Side-chain swaps in a minibinder against a GCN5 family acetyltransferase

The target is a GCN5 family acetyltransferase from Micrococcales, or possibly one domain of it.

Target sequence: MAEPQPHDQRLHLHPVSPDDWESHRDVRLAMLQDAPDAFWFTYADEAAYDEADWRERIEGAWLVQARDASGVLGSAGLGSHWEPERATTATLFGMYVAPQARGRGVGEALVRAVLEHARRLGKSEVVLEVTSSNTAAETLYARCGFVRSGAVHDHPRRPDLREIEMVHRL

Starting minibinder: MFDPKRRVREAIENKDVKKLEELKFELEGLAAEDERLRAEGSDEALTDEQREDLRDAMRIIHSIIFDAGMQFLIKKYEEKAAQ

Modelled complex:
């Protein structure tokens, strides 16, 4: 008996429902621990939320997790665009891959799941913003077919950082 | 003075969810009025720089909305205030 020692080939994508609130909470808290400067609220703030809070929060967007036999490896979300005249544009947000899951194609799988969902909704494009210092994320998005739109914006909280807009036409 | 980004950042720094919601509606209203004034050829429309600043402020608000869920936060803030 020989099993390949892998990247886990049993990776699957799981759309998040309110019944997944515990795993969603755990991923969210891990994100806050790993990159606190990326978020408005803190680990301590969100650790205090209860089950009802997490269930309600999940209903605010379309969320997806990448999973294998060990548990949740990462997550991403799709939401509507902030400009009302761009109704067929959707926004990719909340991209996270656990440190131990990096280098296994998890990020690409999450992006492709988000793009597929955007297509099912009839969207014409997906946009995202990547922090100017995060070249690894930009490389991932480019590999998935995103290109810089030409728009660059101020970072919401860090004046030394910029947000680079990228777009994928569907 | 027209400085919507400063107003938004102050609300974010203060964790003032209600103020951020008020700003969202105020800035949306300014954008709609600017669109109308431009269509009329009015000298009172925003300059290109002011319009870009307004767009940036609105984008900052929406980045927070995706992260934290504005409707969830408003409801939780209201429940806290009622206790």
């Amino acid at each position: 008996m020989a099993e390949p020692q892998p990247h886990d080939q049993r990776l699957h994508l799981h759309p998040v429902s309110p019944d997944d609130w515990e795993s969603h909470r755990d991923v969210r808290l891990a994100m806050l621990q790993d990159a606190p400067d990326a978020f408005w609220f803190t680990y301590a703030d969100e650790a205090a939320y209860d089950e009802a809070d997490w269930r309600e929060r999940i209903e605010g967007a379309w969320l997806v997790q990448a999973r294998d036999a060990s548990g949740v490896l990462g997550s991403a979300g799709l939401g509507s665009h902030w400009e009302p005249e761009r109704a067929t544009t959707a926004t990719l947000f909340g991209m996270y891959v656990a440190p131990q899951a990096r280098g296994r194609g998890v990020g690409e799988a999450l992006v492709r799941a988000v793009l597929e969902h955007a297509r099912r909704l009839g969207k014409s494009e997906v946009v995202l913003e990547v922090t100017s210092s995060n070249t690894a994320a930009e490389t991932l998005y480019a590999r998935c077919g995103f290109v810089r739109s030409g728009a660059v914006h101020d970072h919401p909280r860090r004046p030394d950082l910029r947000e680079i807009e990228m777009v994928h036409r569907l | 003075m027209f400085d919507p980004k400063r107003r938004v950042r102050e609300a974010i720094e203060n964790k003032d969810v209600k103020k951020l919601e008020e700003l969202k509606f105020e800035l949306e209203g300014l954008a709609a009025e600017d669109e109308r004034l431009r269509a009329e050829g009015s000298d009172e429309a925003l300059t290109d720089e002011q319009r870009e600043d307004l767009r940036d402020a609105m984008r900052i608000i929406h980045s927070i909305i995706f992260d934290a869920g504005m409707q969830f936060l408003i409801k939780k803030y209201e429940e806290k205030a009622a206790q």

All the structures and effects described here are computed predictions, untested by experiment.

1. Carrying K15V+R55E+K76R, the binder is predicted to bind far worse than the starting design, our initial reference. In that design, binder Lys15 lies in a loop against target Trp40 and Phe41 and pairs with target Asp45. Arg55, on the binder's third helix, rests on target Trp82 and pairs with Glu83, while Lys76, on its fourth, meets target Tyr49 and Asp53. The variant cannot be placed reliably, so its new contacts are unknown. Removing one positive charge and reversing another near target carboxylates are plausible causes, but the three swaps cannot be separated.

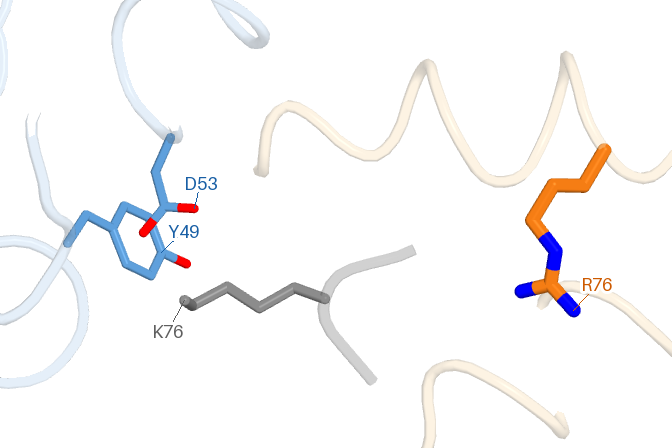
K76R near target Tyr49 and Asp53, with the variant laid onto the earlier design's pose, the old side chain in gray, the new one in orange and target residues in blue. In every panel, a dashed line is a polar contact in that particular model; the text follows the consensus of the predictions, so the two can differ.

2. With A68S, the modelled complex seems about as tightly bound as the reference. Binder Ala68, at the end of the third helix, only grazes target Arg57. The serine variant makes a backbone hydrogen bond to that residue, but this brings no clear benefit, and we keep alanine.

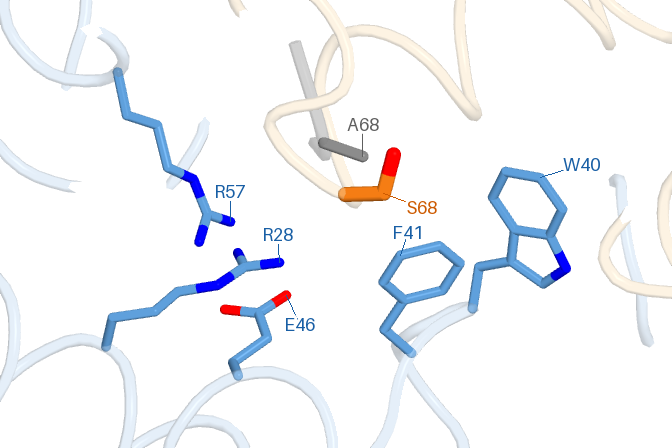
A68S among target Arg28, Trp40, Phe41, Glu46 and Arg57.

3. For the K5R+K15Q+D67G variant, the predicted affinity declines. In the reference, Lys5 on the binder's first helix pairs with target Asp154. Binder Asp67, late in the third helix, pairs with target Arg28, touches Phe39 and makes a backbone hydrogen bond to Arg57. No dependable pose emerges for the variant. Arginine preserves the charge at position 5, whereas glutamine neutralizes 15, and glycine both removes a carboxylate and tends to weaken a helix. The last two look more disruptive, though neither is isolated here.

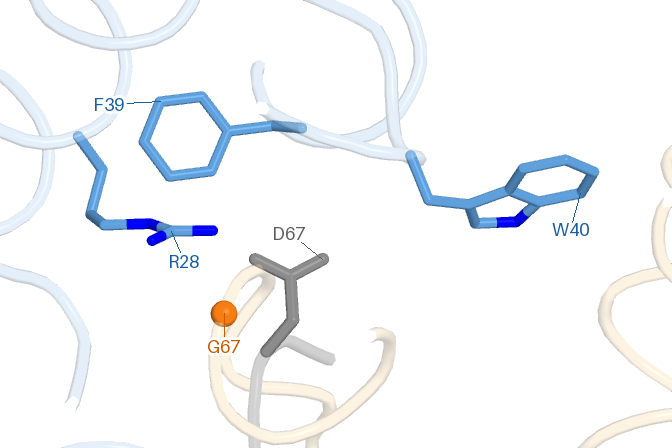
D67G beside target Arg28, Phe39 and Trp40.

4. The F66H mutant should, by the prediction, bind the target much as the reference does. Binder Phe66 extends from the third helix onto target Gly79, Ser80, Thr91 and Phe93, a surface formed largely by strands. Histidine lets go of Thr91 but keeps the others and hydrogen-bonds to the Ser80 backbone. The polar contact may offset the smaller ring, and the reference is unchanged.

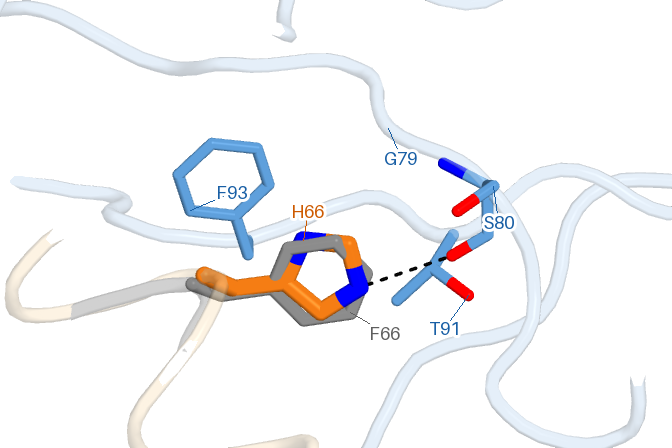
F66H against target Gly79, Ser80, Thr91 and Phe93.

5. Grafting D56F onto the reference greatly loosens its predicted grip on the target. Binder Asp56, in the third helix, sits close to target Asp154, so one might expect removing its charge to help. Instead the binder has no well-defined placement. The old contacts do not explain this; perhaps a bulky ring fits poorly beside that stretch of the target.

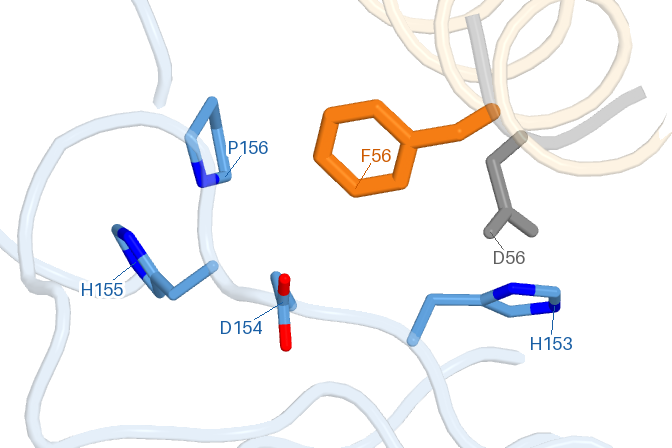
D56F next to target His153, Asp154, His155 and Pro156.

6. Following M58Q, the complex with the target is computed to be about equally stable. Both methionine and glutamine at this third-helix position lean on target Trp82, suggesting that a flexible side chain of similar length will do, polar or not. A hydrogen bond from binder Arg9 to the target's His155 backbone disappears at no evident cost. Methionine stays for now.

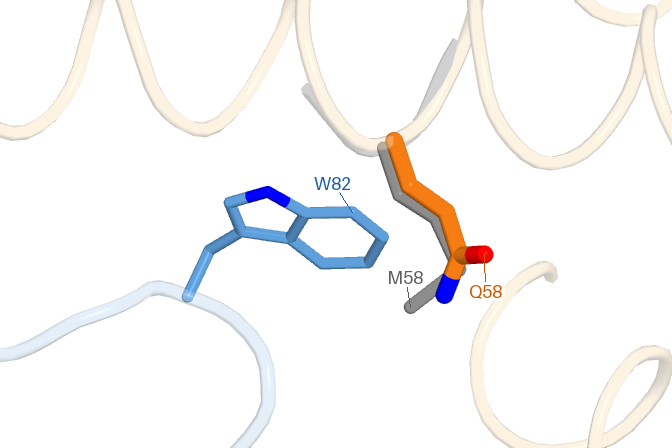
M58Q beside target Trp82.

7. Carrying R55Q, the binder is expected to bind worse than the reference. Binder Arg55 offers a long side chain to target Trp82 and a positive charge to Glu83. Glutamine is shorter and cannot form that salt bridge. The variant's pose is too uncertain to inspect, but this single swap, together with the glutamate in variant 1, suggests that the acidic loop favors a cation here.

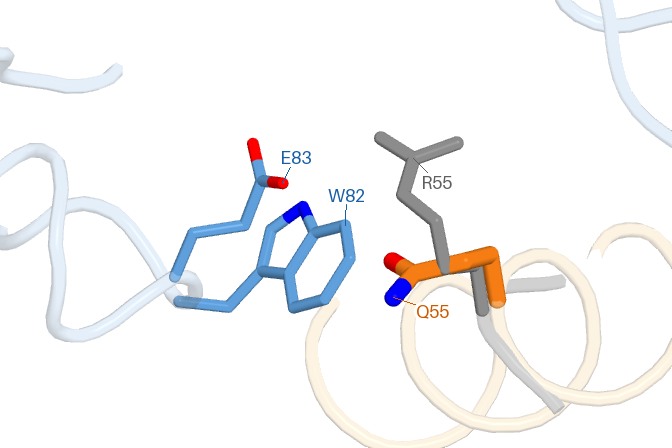
R55Q near target Trp82 and Glu83.

8. With R9E+H62N+F66L, the predicted complex seems about as tightly bound as before. On the binder's first helix, Arg9 pairs with target Asp154 and hydrogen-bonds to the His155 backbone; glutamate gives up both and just brushes Pro156. On the third helix, Asn62 meets target Trp82 as histidine did, and Leu66 keeps Gly79, Thr91 and Phe93 but loses Ser80. Contacts around target Trp40 also change hands: binder Val17 and Leu20 let go, and Ile12 loses its hydrogen bond, while Ile60 and Ser63 engage. The Arg9 salt bridge thus looks dispensable, unless these adjustments mask its loss. We keep the reference.

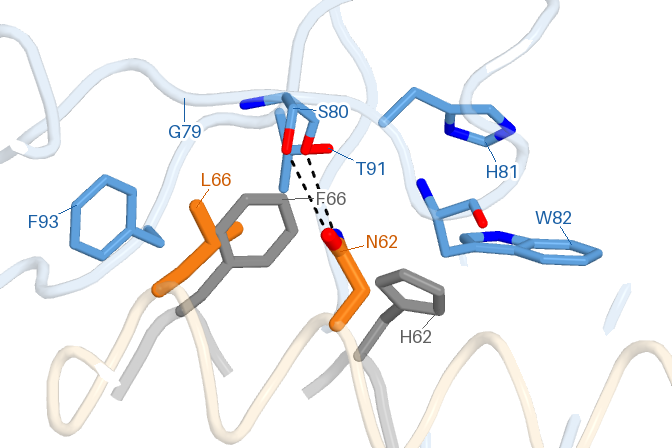
F66L+H62N beside target Gly79, Ser80, His81, Trp82, Thr91 and Phe93.

9. For the L73T variant, the computed affinity holds roughly steady. Leu73, on the binder's fourth helix, touches target Trp40 and Phe41, whereas the shorter threonine makes no lasting contact. Binder Val17 picks up Phe41 and binder His62 hydrogen-bonds to the target's Ser80 backbone, although the salt bridge from binder Lys75 to target Glu56 goes. Such trades may be why the leucine is not missed, but they give no reason to adopt the swap.

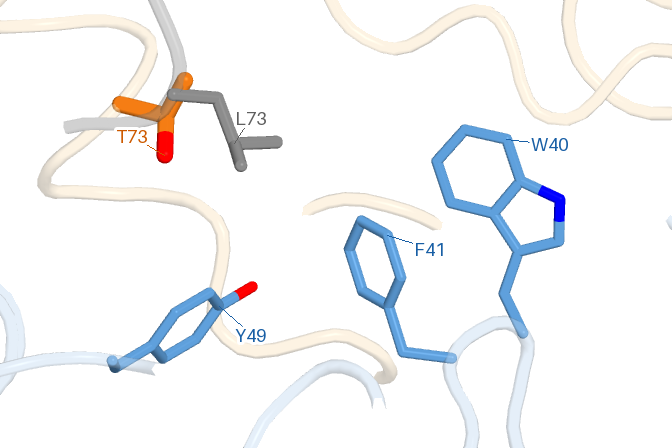
L73T near target Trp40, Phe41 and Tyr49.

10. The K15M mutant is predicted to bind the target less avidly than the reference. Methionine resembles the hydrocarbon stem of binder Lys15 and could in principle lie against target Trp40 and Phe41, but it has no charge to offer Asp45 or the aromatic rings. The model does not settle on a pose. With position 15 changed alone, we can infer that a long nonpolar chain is not enough and that the amino group probably contributes.

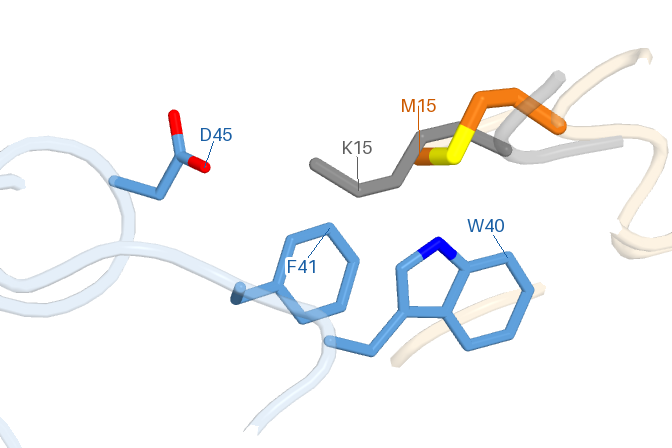
K15M beside target Trp40, Phe41 and Asp45.

11. Grafting K15E+L20A+K75Q onto the reference weakens its modelled grip. Glutamate at binder position 15 would face target Asp45 with a like charge. Alanine trims Leu20, which reaches target Trp40 from the binder's second helix, and glutamine removes the charge that Lys75, on the fourth, presents to target Glu56. Without a trustworthy pose we cannot apportion the loss, though it agrees with the other swaps of Lys15.

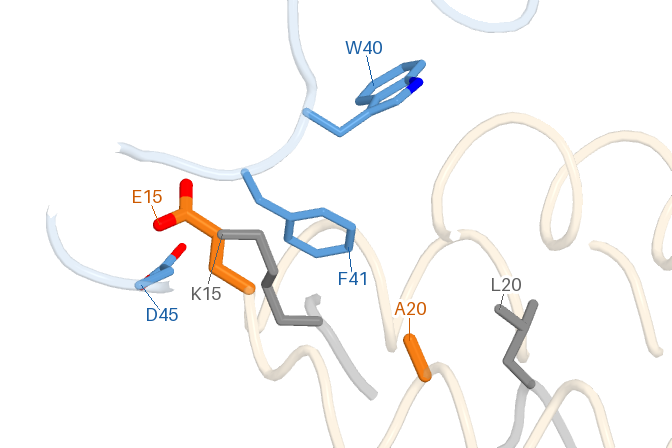
K15E+L20A around target Trp40, Phe41 and Asp45.

12. Following F72R, the complex is predicted to be less stable. Phe72, on the binder's fourth helix, lies against target Tyr49, Asp53 and Glu56. Arginine replaces that packing with a salt bridge to Asp53. Elsewhere, binder Phe66 loses target Thr91, binder Leu73 loses target Phe41, and the Arg9 hydrogen bond goes. Despite the acidic surroundings, a ring apparently serves this position better than a complementary charge.

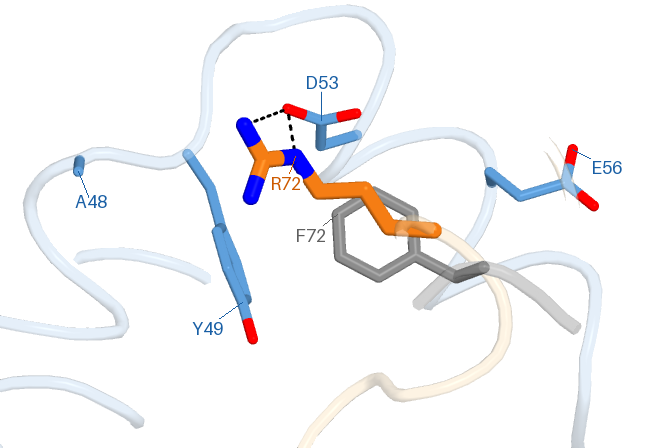
F72R among target Ala48, Tyr49, Asp53 and Glu56.

13. Carrying H62Y, the binder is predicted to bind much like the reference. Tyrosine rests against target Trp82 just as binder His62 does, and the larger ring finds no additional partner. Binder Asp56 is no longer close to target Asp154, without noticeable benefit. The swap is not retained at this point.

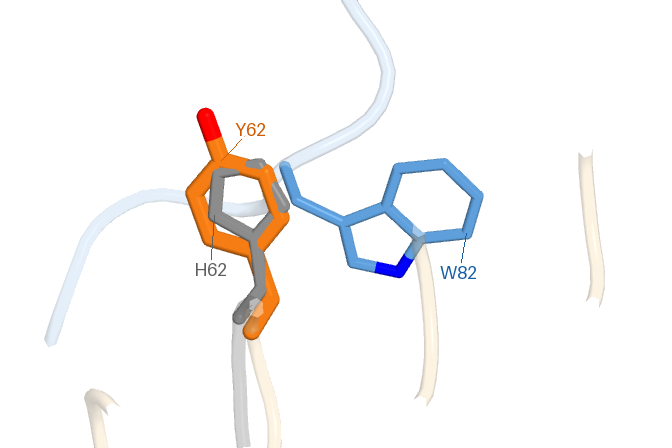
H62Y against target Trp82.

14. With F72Y, the modelled complex seems far more tightly bound, and this variant becomes the reference. The binder's ring leaves target Tyr49 and Asp53 to lie along Glu56, Arg57 and Glu59, and its backbone hydrogen-bonds to that of Glu59. The neighbors adjust too: binder Asp67 exchanges target Arg28 for Arg157, binder Ala68 gains a backbone hydrogen bond to target Arg57, and binder Val17 takes over target Phe41 from Leu73. No hydrogen bond is evident for the added hydroxyl itself. The gain probably comes from the new seating as a whole, with tyrosine keeping an aromatic face while better suiting polar surroundings.

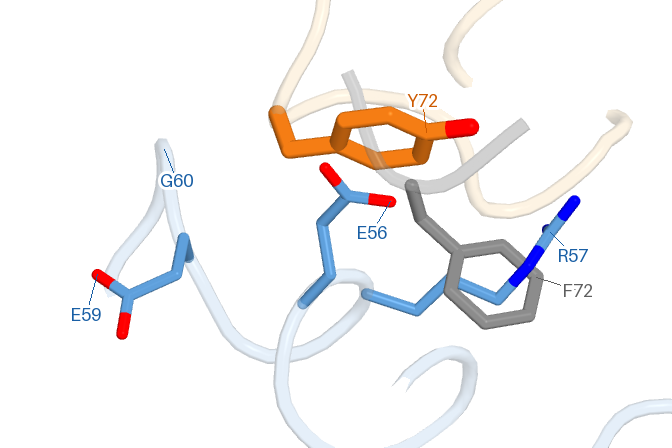
F72Y by target Glu56, Arg57, Glu59 and Gly60, with the old binder laid onto the new pose.

15. For the M58L+H62Y+F66Y variant, the predicted affinity improves, and all three swaps join Tyr72 in the reference. They run along the binder's third helix. Met58 has by now lost steady contact, and leucine only skims target Trp82. Tyr62 covers target Ser80, His81 and Trp82, giving up a hydrogen bond that histidine now makes to Ser80. Tyr66 keeps target Gly79, Thr91 and Phe93 and adds a hydrogen bond to the Ser80 backbone. Binder Arg9 loses its salt bridge and Ala68 its bond to target Arg57. Combining full ring packing with a hydrogen bond at 66 is an attractive explanation, but no variant isolates it, and H62Y was neutral only in the earlier background.

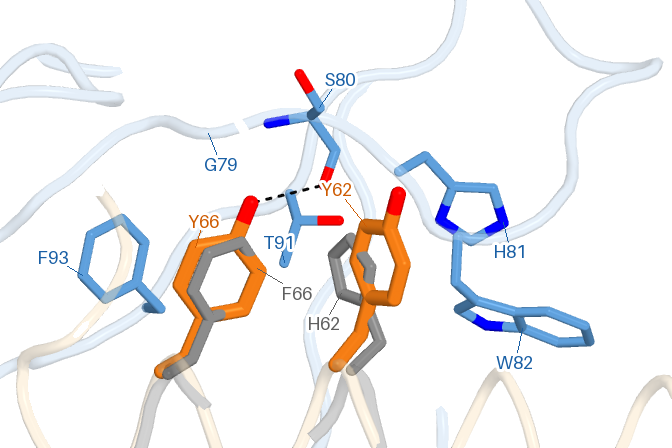
F66Y+H62Y along target Gly79, Ser80, His81, Trp82, Thr91 and Phe93.

16. The K15Q+G69A+K75I mutant is expected to bind far less avidly than the reference. Binder Lys15 now touches target Trp40 and Phe41 without a salt bridge; glutamine hydrogen-bonds to Trp40 but loses Phe41. Gly69, in the loop before the binder's fourth helix, lightly contacts target Arg28 and Arg57, whereas alanine meets Phe39. Binder Lys75 pairs with target Glu59, while isoleucine ends up against Asn134. The whole binder shifts, losing contacts from its Ile12 to target Arg157, its Ile60 to target Pro156 and its Arg59 to target Glu129. The new contacts evidently do not compensate, and any of the swaps could drive the movement.

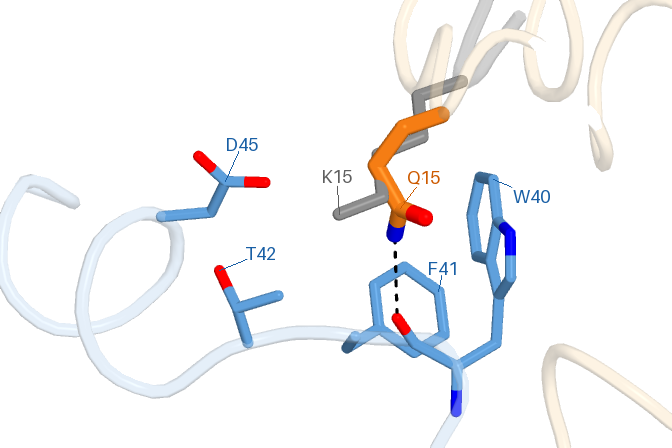
K15Q near target Trp40, Phe41, Thr42 and Asp45.

17. Grafting Y62M+Y72I+K75G onto the reference greatly loosens its computed grip. Binder Met62 keeps only target Trp82 of the three residues that tyrosine covers. Ile72 abandons target Glu56, Arg57 and Glu59, including the backbone hydrogen bond, and just grazes Ala38. Gly75 has no side chain to pair with Glu59. The pose moves, and binder Arg55 also parts from target Glu83. Losing the ring at 72 fits variants 12 and 14, but the other two swaps may share the blame.

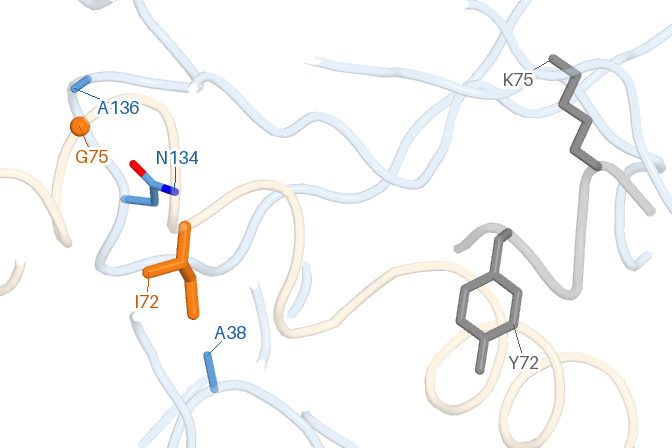
Y72I+K75G with target Ala38, Asn134 and Ala136, the old binder laid onto the new pose.

The best design is variant 15, which carries M58L+H62Y+F66Y+F72Y and is predicted to bind far better than the start, with a confidently modelled interface.

Final sequence: MFDPKRRVREAIENKDVKKLEELKFELEGLAAEDERLRAEGSDEALTDEQREDLRDALRIIYSIIYDAGMQYLIKKYEEKAAQ

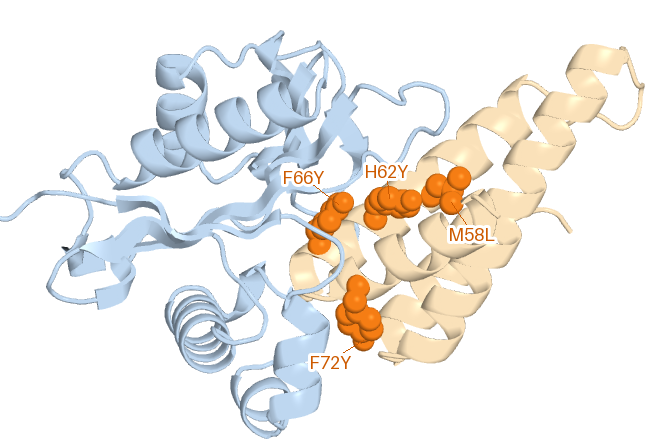
The whole final complex, with the target in pale blue, the binder in pale orange and the side chains that differ from the start as orange spheres.

The predictions most clearly favor tyrosine at binder position 72, lying along target Glu56, Arg57 and Glu59. They also favor lysine at 15, against target Trp40 and Phe41, and arginine at 55, against target Trp82 and paired with Glu83 and Glu85. Tyrosines at 62 and 66 suit the surface around target Ser80, Trp82 and Phe93, though their benefit appears only together with Leu58, and all three positions tolerate other residues in the starting background.

The final model also surrounds target Trp40 with the binder's nonpolar Ile12, Val17, Leu20 and Ile64, and pairs binder Arg59 with target Glu129 and binder Lys75 with target Glu59; none of these binder residues is swapped alone. Binder positions 9, 68 and 73 look more forgiving. The predictions argue against neutralizing binder position 15 or 55, placing phenylalanine at 56, or trading the ring at 72 for a charge, even where that creates a salt bridge.